The binder covered a patch on a DUF86 domain-containing protein from unclassified Theionarchaea, made up of helical surface and an adjoining loop. Leucines and aromatic residues make parts of this patch greasy, with charged side chains scattered among them.

The target sequence: MDIKTIREKIDELESYLNELETLLPEREDDYVNLKTKRACEKTFELACETLIDVCNIIISKKGYGKPTDNRDSVNKLAENSIISEDLGDRLKDMIGFRNLLVHRYLKVEDHLAFEQLTHEKQDFFEFIEVIDKFIEEE

The starting design, a helical minibinder of 73 residues: GFEELVRDYDLADDFEAGFRAVQRAAEEDGETVAEILRRQLRVNREIDAEGPDDASEVRRKMIRVIEEYLAQQ

This is the structural model for those sequences.
Amino acid sequence: MDIKTIREKIDELESYLNELETLLPEREDDYVNLKTKRACEKTFELACETLIDVCNIIISKKGYGKPTDNRDSVNKLAENSIISEDLGDRLKDMIGFRNLLVHRYLKVEDHLAFEQLTHEKQDFFEFIEVIDKFIEEE
Amino acid sequence: GFEELVRDYDLADDFEAGFRAVQRAAEEDGETVAEILRRQLRVNREIDAEGPDDASEVRRKMIRVIEEYLAQQ
């Protein structure tokens, strides 16, 4: 297994999360500026893509089979006990929310977007912690 | 519930994740699910009133889903 590649992706994910924390205002009232919203949305999108990349690297190296979509990438890690079922469910929901946020079919109301973006960092950090332990035990 | 309405209107599973985000926000903020959904509805009705676009079909389905859900409460 290419531990170095997975480590590099985890470092990249941490960098996006630090960027998101910097970009996200402390108060929702300040989450009305279009530049801020676009920056937060893009950074969140990149963090999700990086998390999925980590999933896909592990899937490939373990031979878990080609995932059918991004949610299935997360599901394969949960099915094979790399992450818990509970974390897997929360990450699949996060990917679903990311899809709503980047598609312009529906406007996600600002309060909902701010609350979800503020909340999601815990799920990312839990993923990082689990993968760090997984790599260490390889 | 909301998940059944999403399926009945042939909307993507992403909208179920959206509803769970609404539930979480309500829990964190002390607002009701209905209050958040009414704001979501207002924003999208305003966009819909500006005229049709590529997203009109999906947006109108979502408006209907929210309306039906709220009517059941």
């Amino acid at each position: 297994m290419d531990i170095k590649t997975i480590r590099e992706k985890i470092d990249e994910l941490e960098s996006y999360l630090n960027e998101l924390e910097t970009l996200l205002p402390e108060r929702e009232d300040d989450y009305v500026n279009l530049k801020t919203k676009r920056a937060c949305e893009k950074t969140f999108e990149l963090a999700c893509e990086t998390l999925i990349d980590v999933c896909n690297i592990i899937i490939s190296k373990k031979g878990y089979g080609k995932p059918t979509d991004n949610r299935d990438s997360v599901n394969k890690l949960a099915e094979n006990s790399i992450i818990s079922e509970d974390l897997g469910d929360r990450l699949k929901d996060m990917i679903g929310f990311r899809n709503l946020l980047v598609h312009r079919y529906l406007k996600v109301e600002d309060h909902l977007a701010f609350e979800q973006l503020t909340h999601e960092k815990q799920d990312f950090f839990e993923f990082i912690e689990v993968i760090d332990k997984f790599i260490e035990e390889e | 519930g909301f998940e059944e309405l999403v399926r009945d209107y042939d909307l993507a599973d992403d909208f179920e994740a959206g509803f769970r985000a609404v539930q979480r926000a309500a829990e964190e903020d002390g607002e009701t699910v209905a209050e958040i959904l009414r704001r979501q509805l207002r924003v999208n009705r305003e966009i819909d009133a500006e005229g049709p676009d590529d997203a009109s079909e999906v947006r109108r389905k979502m408006i209907r889903v929210i309306e039906e859900y709220l009517a059941q409460q």

The binder's second helix lay against the target's helices, while its third and fourth met the target loop running from Arg104 to Glu109. All structures and binding effects described here were computed, and confirming them would take experiments.

## Ala17, Gly18, Arg24 and Arg39

The first variant swapped binder Ala17 to Leu, Gly18 to Ser, Arg24 to Ile and Arg39 to Lys. Ala17 had rested on target Asp93 and Gly96, Gly18 and Arg24 had only grazed the surface, and Arg39 had formed a salt bridge with target Glu109. Here the swaps sharply lowered predicted binding, and the starting design stayed. No reliable binding geometry emerged. Leucine may have crowded a close fit, but no swap could be blamed individually.

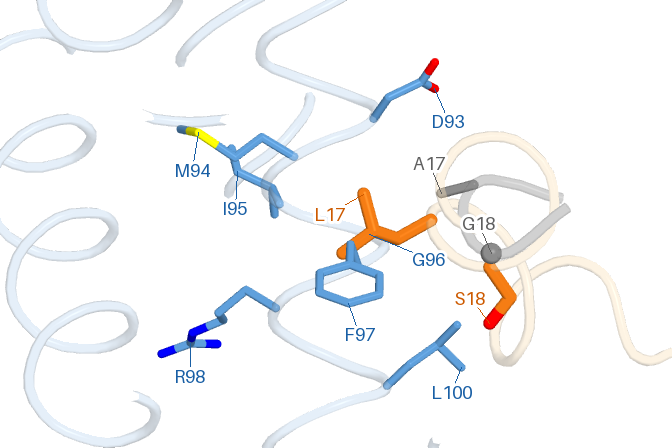
Ala17 to Leu and Gly18 to Ser, overlaid on the earlier pose near target Asp93, Gly96 and Leu100, with old side chains gray, new ones orange and target residues blue. The close-ups each come from a single predicted structure, whose polar contacts are dashed; the text goes by what most predictions agree on, which may be fewer bonds.

## Glu31

Next came Glu31 to Gln, at a binder loop residue that hydrogen-bonded to target His111. If this swap were made, the prediction ran, binding would probably be about the same, so it was not kept. Glutamine retained the bond and also packed against the histidine, suggesting that this contact needed no negative charge.

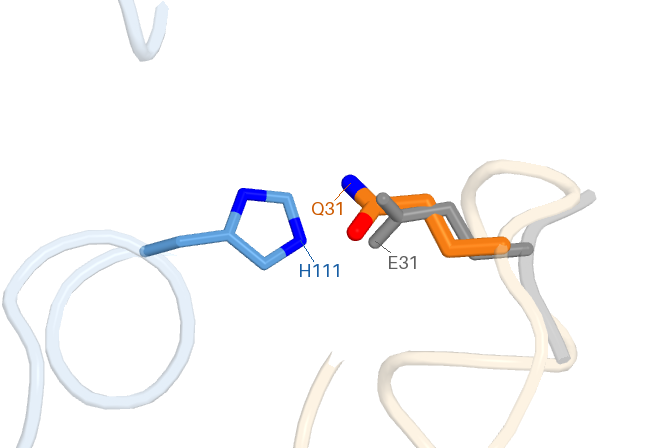
Glu31 to Gln beside target His111.

## Gln40

Gln40 to Ile replaced a residue in the binder's third helix that hydrogen-bonded to the target backbone at Lys107 and Glu109. The result was likely a poorer binder than the starting design, and its placement was uncertain. Isoleucine's side chain cannot form hydrogen bonds, so it probably let go of the loop.

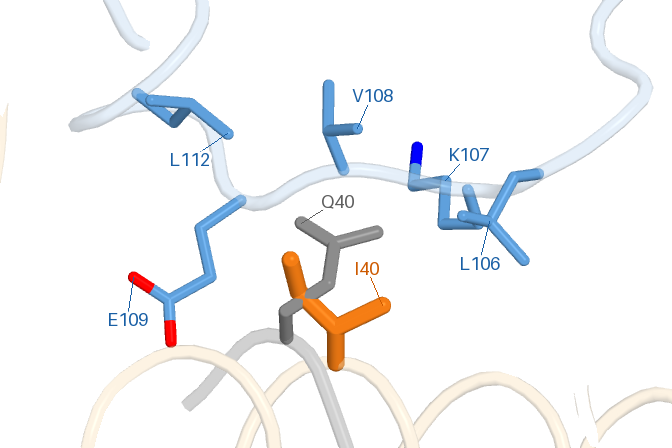
Gln40 to Ile near target Lys107, Val108 and Glu109.

## Arg24

Arg24 to Glu reversed a charge on the binder's second helix, where arginine had brushed target Gln116, His119, Glu120 and Asp123. Given this swap, the variant was expected to fall far short of the starting design in binding. It had no dependable pose. Arginine may have complemented the nearby acidic residues, since charges attract even without close packing.

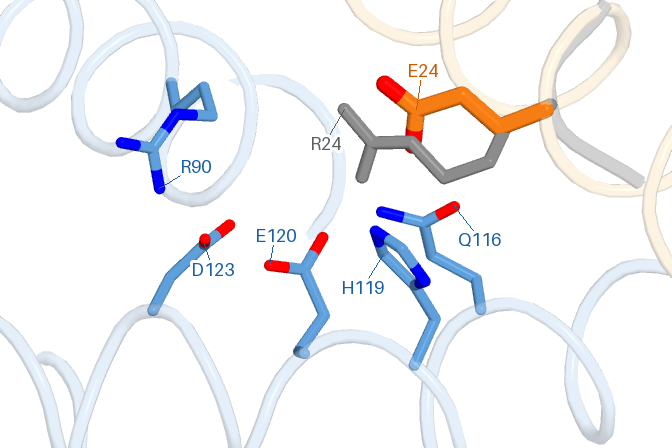
Arg24 to Glu, overlaid on the earlier pose near target Gln116, His119, Glu120 and Asp123.

## Asp14, Arg24, Asp29 and Val58

This variant combined Asp14 to Ser, Arg24 to Gln, Asp29 to Asn and Val58 to Trp. Binder Asp14 had made a salt bridge with target Arg71 and a hydrogen bond with target Asn99. Binder Asp29 had bonded to target His111, and Val58 had leaned on target Tyr105. Predicted affinity afterwards stood far below that of the starting design, with no clear docking position. Lost charges and tryptophan's bulk were both plausible causes.

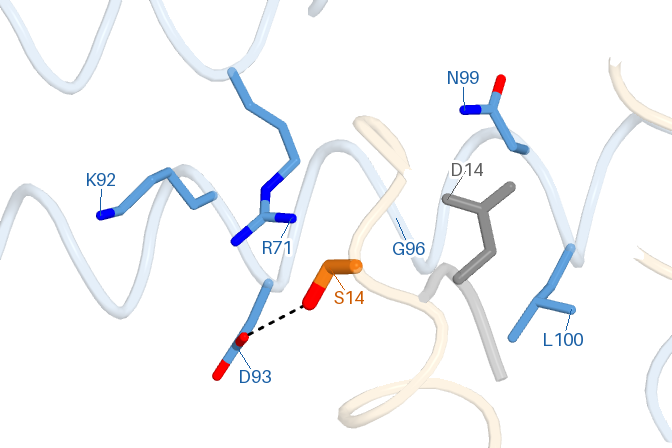
Asp14 to Ser near target Arg71, Gly96, Asn99 and Leu100.

## Arg20, Glu28, Glu31 and Gln40

The binder swaps were Arg20 to Tyr, Glu28 to Ser, Glu31 to Gln and Gln40 to Met. Arg20 had formed a salt bridge with target Asp93, while Glu28 had skimmed target Glu115 and His119. Here the swaps cut predicted binding steeply and left the pose unresolved. Glu31 to Gln had been neutral alone, so suspicion fell mainly on the loss of that bridge and of Gln40's backbone bonds.

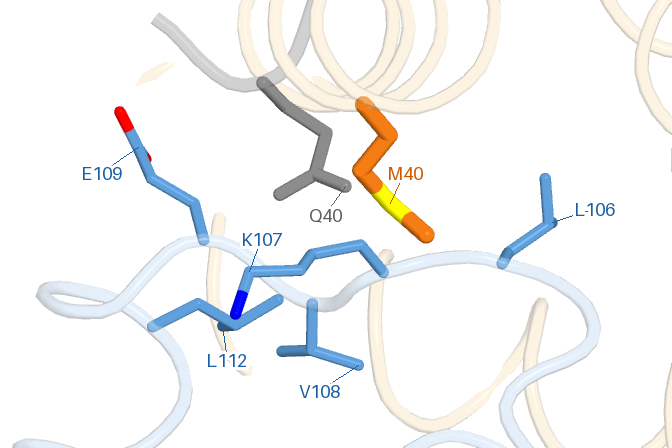
Gln40 to Met near target Lys107, Glu109 and Leu112.

## Ala12

Ala12 to Ser altered a binder loop residue with no lasting target contact. With this swap, binding was predicted to improve, and the variant became the best design so far. Serine made no steady contact either, so the interface did not explain the gain.

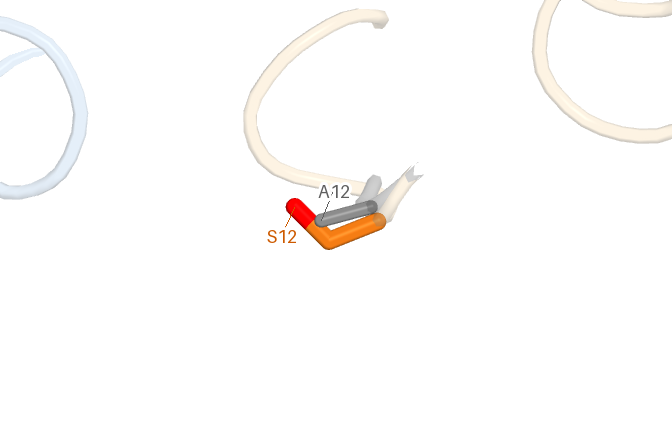
Ala12 to Ser, with no target residue near enough to draw.

## Val22

Val22 to Ala trimmed a side chain on the binder's second helix that sat against target Leu112. This was likely a much poorer binder than the best design so far, and it could not be placed with confidence. In this design, alanine probably left too little hydrophobic bulk around the leucine.

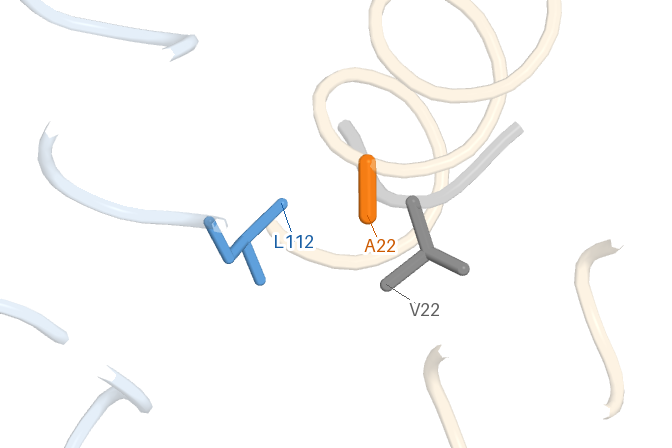
Val22 to Ala, overlaid on the earlier pose beside target Leu112.

## Arg24 revisited

Arg24 to Ala removed the binder's light touch on target Gln116, His119 and Asp123. Given this swap, the variant was expected to bind far less well than the best design so far. No convincing pose emerged. Because alanine is uncharged, repulsion alone seemed an incomplete explanation for the earlier glutamate result: arginine itself apparently contributed something.

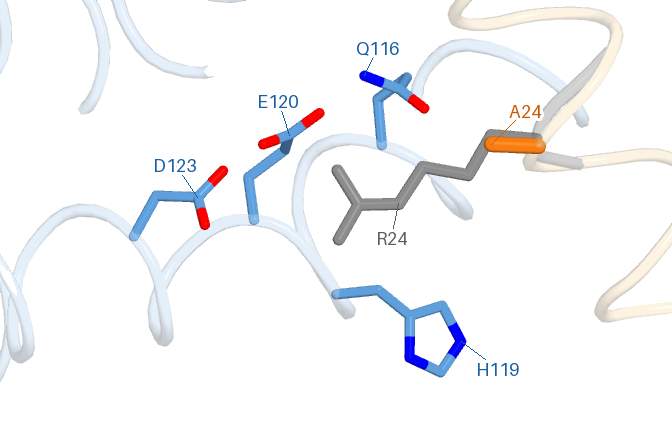
Arg24 to Ala, overlaid on the earlier pose near target Gln116, His119, Glu120 and Asp123.

## Ala25, Met62 and Gln72

Ala25 to Val, Met62 to Ala and Gln72 to Glu came together. In the best design so far, Ala25 just reached target Leu112, Met62 grazed target Leu106, and Gln72 had no steady partner. Modelled affinity after the swaps stood above that design's, and all three were carried forward.

Binder Val25 now packed against target Leu112 and Glu115, and Ala62 against target Leu106. Binder Arg24 settled onto target His119, while Arg39 lost its packing with target His111. Fuller coverage of the target's Leu112 was a plausible reason for the gain, though valine was never tested alone.

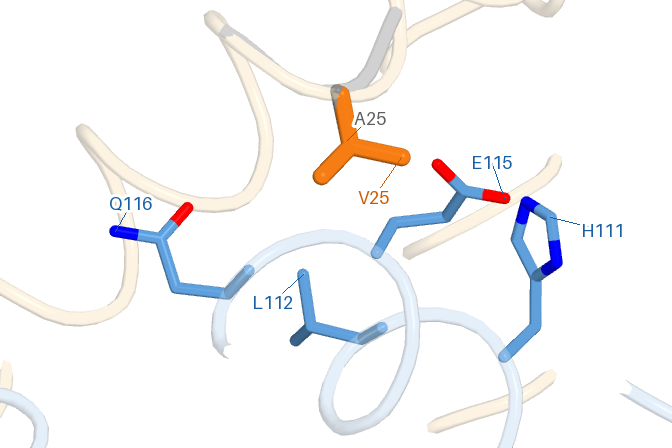
Ala25 to Val near target His111, Leu112, Glu115 and Gln116.

## Val22, Ile36, Ile47 and Glu50

The binder next received Val22 to Ala, Ile36 to Val, Ile47 to Ala and Glu50 to Ala. Val22 had touched target Leu112 and Ile47 target Lys107, while the others had no stable contacts. Here the swaps raised predicted binding, and all four were kept.

Ala22 scarcely reached the leucine, and the other new residues made no steady contact, so the contacts left the improvement unexplained. Val22 to Ala had been very costly alone. Perhaps Val25 now covered the leucine in its place, or the accompanying swaps compensated.

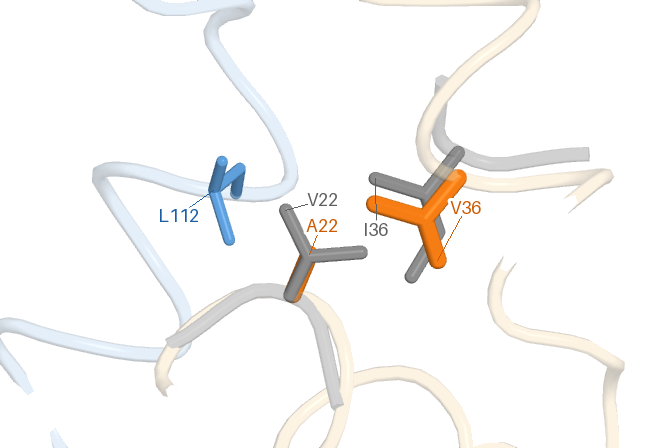
Val22 to Ala and Ile36 to Val, with target Leu112.

## Asp14, Ala17, Gln40 and Val43

This variant carried Asp14 to Leu, Ala17 to Asn, Gln40 to Arg and Val43 to Ala. Binder Asp14 had paired with target Arg71, Ala17 had sat against target Asp93 and Gly96, and Gln40 and Val43 had both held target Lys107 and Glu109. If these swaps were made, binding was predicted to be severely compromised. The complex had no trustworthy geometry, possibly because polar anchors on both the target's helices and its loop were disturbed.

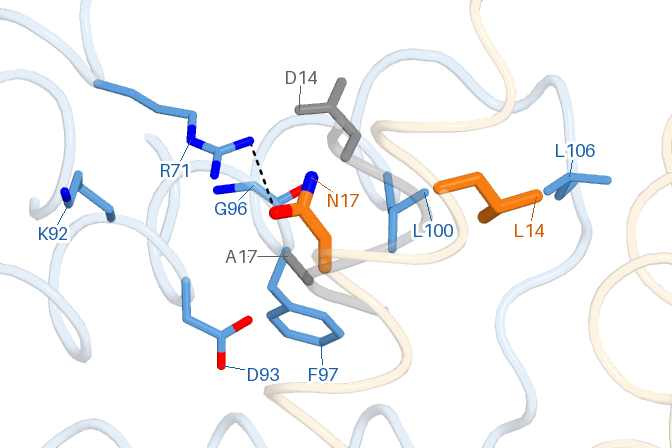
Asp14 to Leu and Ala17 to Asn near target Arg71, Asp93 and Gly96.

## Asp14, Phe15, Arg20 and Arg59

Asp14 to Leu returned with Phe15 to Leu, Arg20 to Phe and Arg59 to Gln. Binder Asp14 and Arg20 had supplied salt bridges, Phe15 had nestled against target Leu100, Tyr105 and Leu106, and Arg59 had brushed that tyrosine. The variant was likely a far poorer binder than the best design so far, with no settled pose. Hydrophobic side chains cannot replace salt bridges, and leucine may also have filled the ring's space poorly.

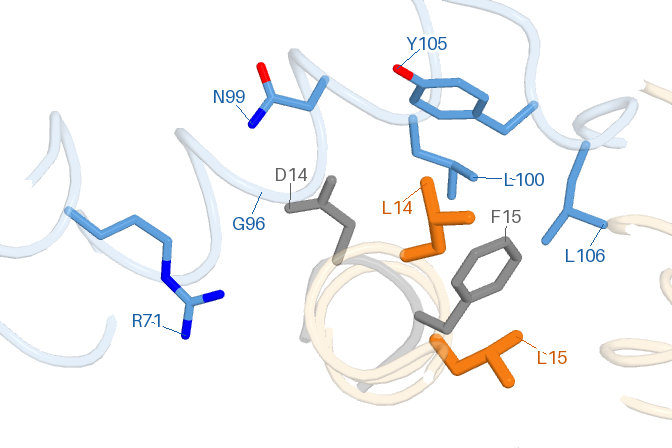
Asp14 to Leu and Phe15 to Leu near target Arg71, Leu100, Tyr105 and Leu106.

## Asp8

Asp8 to Lys flipped a charge in the binder's first helix, at a site without regular target contact. Given this swap, the variant was expected to roughly equal the best design so far in binding, and it was not kept. Lysine found no partner either, which probably explained the indifference.

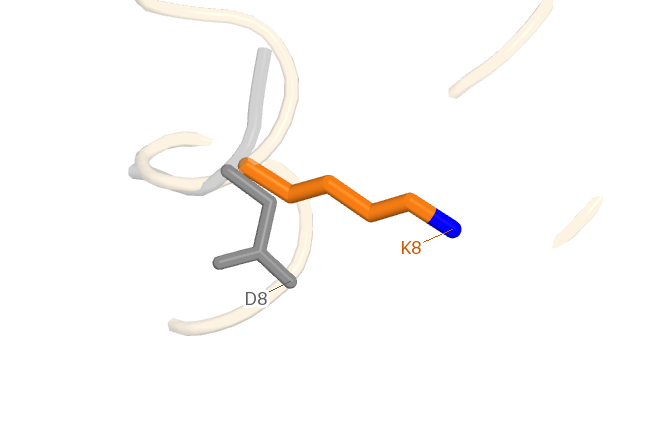
Asp8 to Lys, with no target residue within drawing distance.

## Asp8, Arg42 and Ile66

Asp8 to Lys was then joined by Arg42 to Ala and Ile66 to Met, all at binder positions lacking steady target contacts. Computed affinity stood about level with that of the best design so far, which stayed. Only Met66 reached the target, with a touch on Leu106 that was apparently too faint to matter.

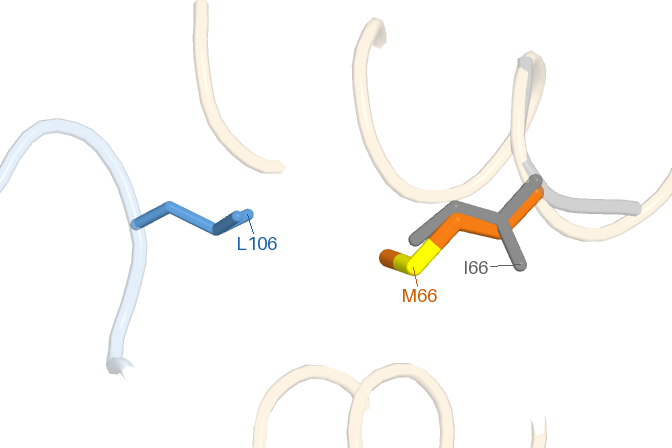
Ile66 to Met near target Leu106.

## Ile66

Ile66 to Met was also tried alone, replacing a residue in the binder's fourth helix that had no persistent target contact. Here the swap kept predicted binding about steady and was set aside. This time methionine made no lasting contact, suggesting that its earlier touch was marginal.

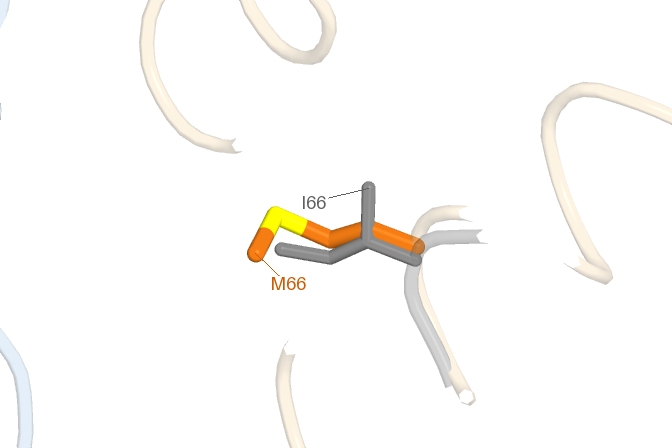
Ile66 to Met, with no target residue close enough to show.

## Phe15, Ala17 and Asn44

The swaps were Phe15 to Tyr, Ala17 to Lys and Asn44 to Trp. Binder Phe15 had touched target Leu100, Tyr105 and Leu106, and Ala17 target Asp93 and Gly96. Binder Asn44 had packed against target Leu106 and Lys107, bonding to the latter's backbone. If all three were made, binding was expected to suffer badly.

Lys17 kept alanine's contacts but brought a positive charge against target Arg71. Tyr15 lost contact with target Tyr105, and Trp44 kept the backbone bond but lost the packing. Binder Asp54 replaced Val58 against that tyrosine, and binder Asp13 gained a salt bridge to target Arg71. Repulsion and poorer loop packing probably outweighed those additions.

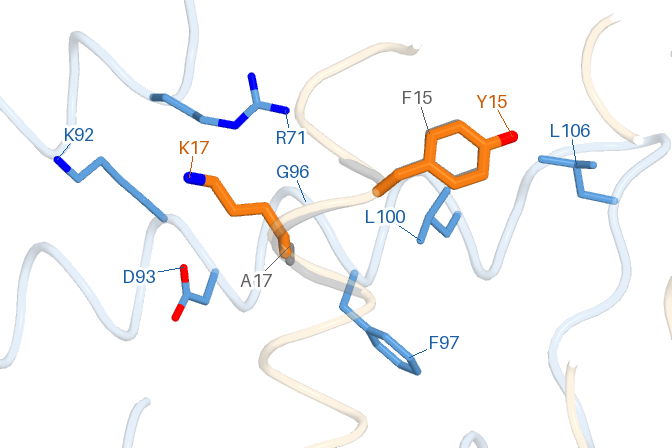
Ala17 to Lys and Phe15 to Tyr near target Arg71, Asp93, Leu100 and Leu106.

## Asp13, Asp14, Arg20 and Ala62

This variant combined Asp13 to Asn, Asp14 to Leu, Arg20 to Glu and Ala62 to Gly. Binder Asp14 and Arg20 had bridged to target Arg71 and Asp93, while binder Asp13 and Ala62 only grazed target Arg71 and Leu106, respectively. Predicted affinity stood far below that of the best design so far, and the pose was uncertain. Losing both bridges and putting glutamate near the target's aspartate were likely contributors.

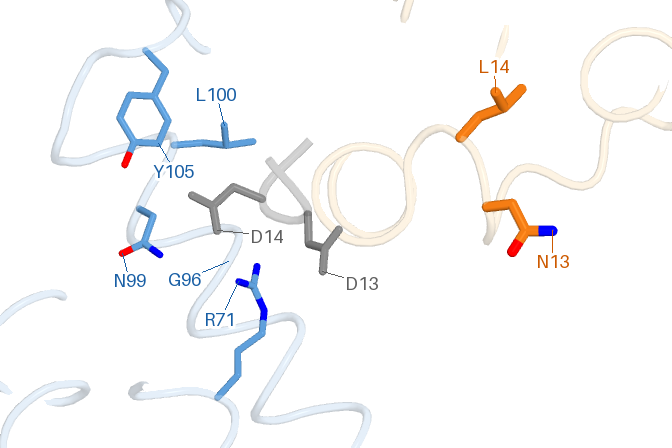
Asp14 to Leu and Asp13 to Asn, overlaid on the earlier pose near target Arg71, Asn99 and Leu100.

## The final design

The best design overall carried Ala12 to Ser, Val22 to Ala, Ala25 to Val, Ile36 to Val, Ile47 to Ala, Glu50 to Ala, Met62 to Ala and Gln72 to Glu. It was predicted to bind far better than the start, with a confidently modelled interface.

Its sequence: GFEELVRDYDLSDDFEAGFRAAQRVAEEDGETVAEVLRRQLRVNREADAAGPDDASEVRRKAIRVIEEYLAEQ

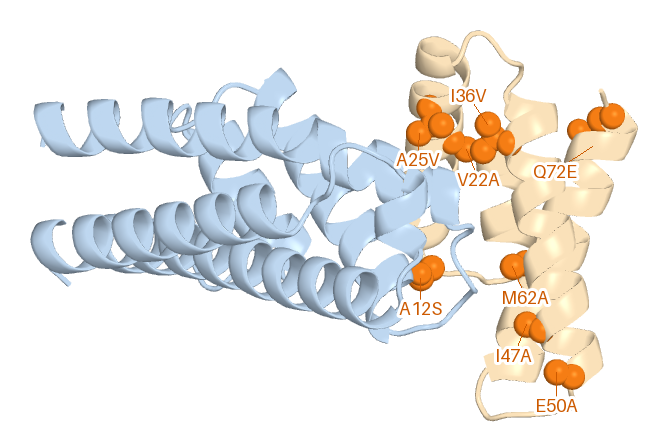
The final complex, with the target pale blue, the binder pale orange and side chains that differ from the start as orange spheres.

## What this target wants

The predictions favored complementary charges along the binder's second helix: Asp14 facing target Arg71, Arg20 facing target Asp93, and Arg24 near target Asp123. Of these, only Arg24 was tested alone, and it mattered greatly despite its sparse contacts. The same helix supplied hydrophobic packing, with Phe15 against target Leu100 and Leu106, small alanines at 17 and 21, and a valine at 22 or 25 covering target Leu112.

At the target's loop, the favored designs used the amides of binder Gln40 and Asn44 to bond to the backbone. Binder Arg39 added a salt bridge to target Glu109, and binder Val43 and Val58 added packing.

The predictions argued against replacing Arg24, making position 40 hydrophobic or leaving target Leu112 uncovered. Less directly, the combined swaps warned against removing the salt bridges or putting bulk or positive charge at binder position 17.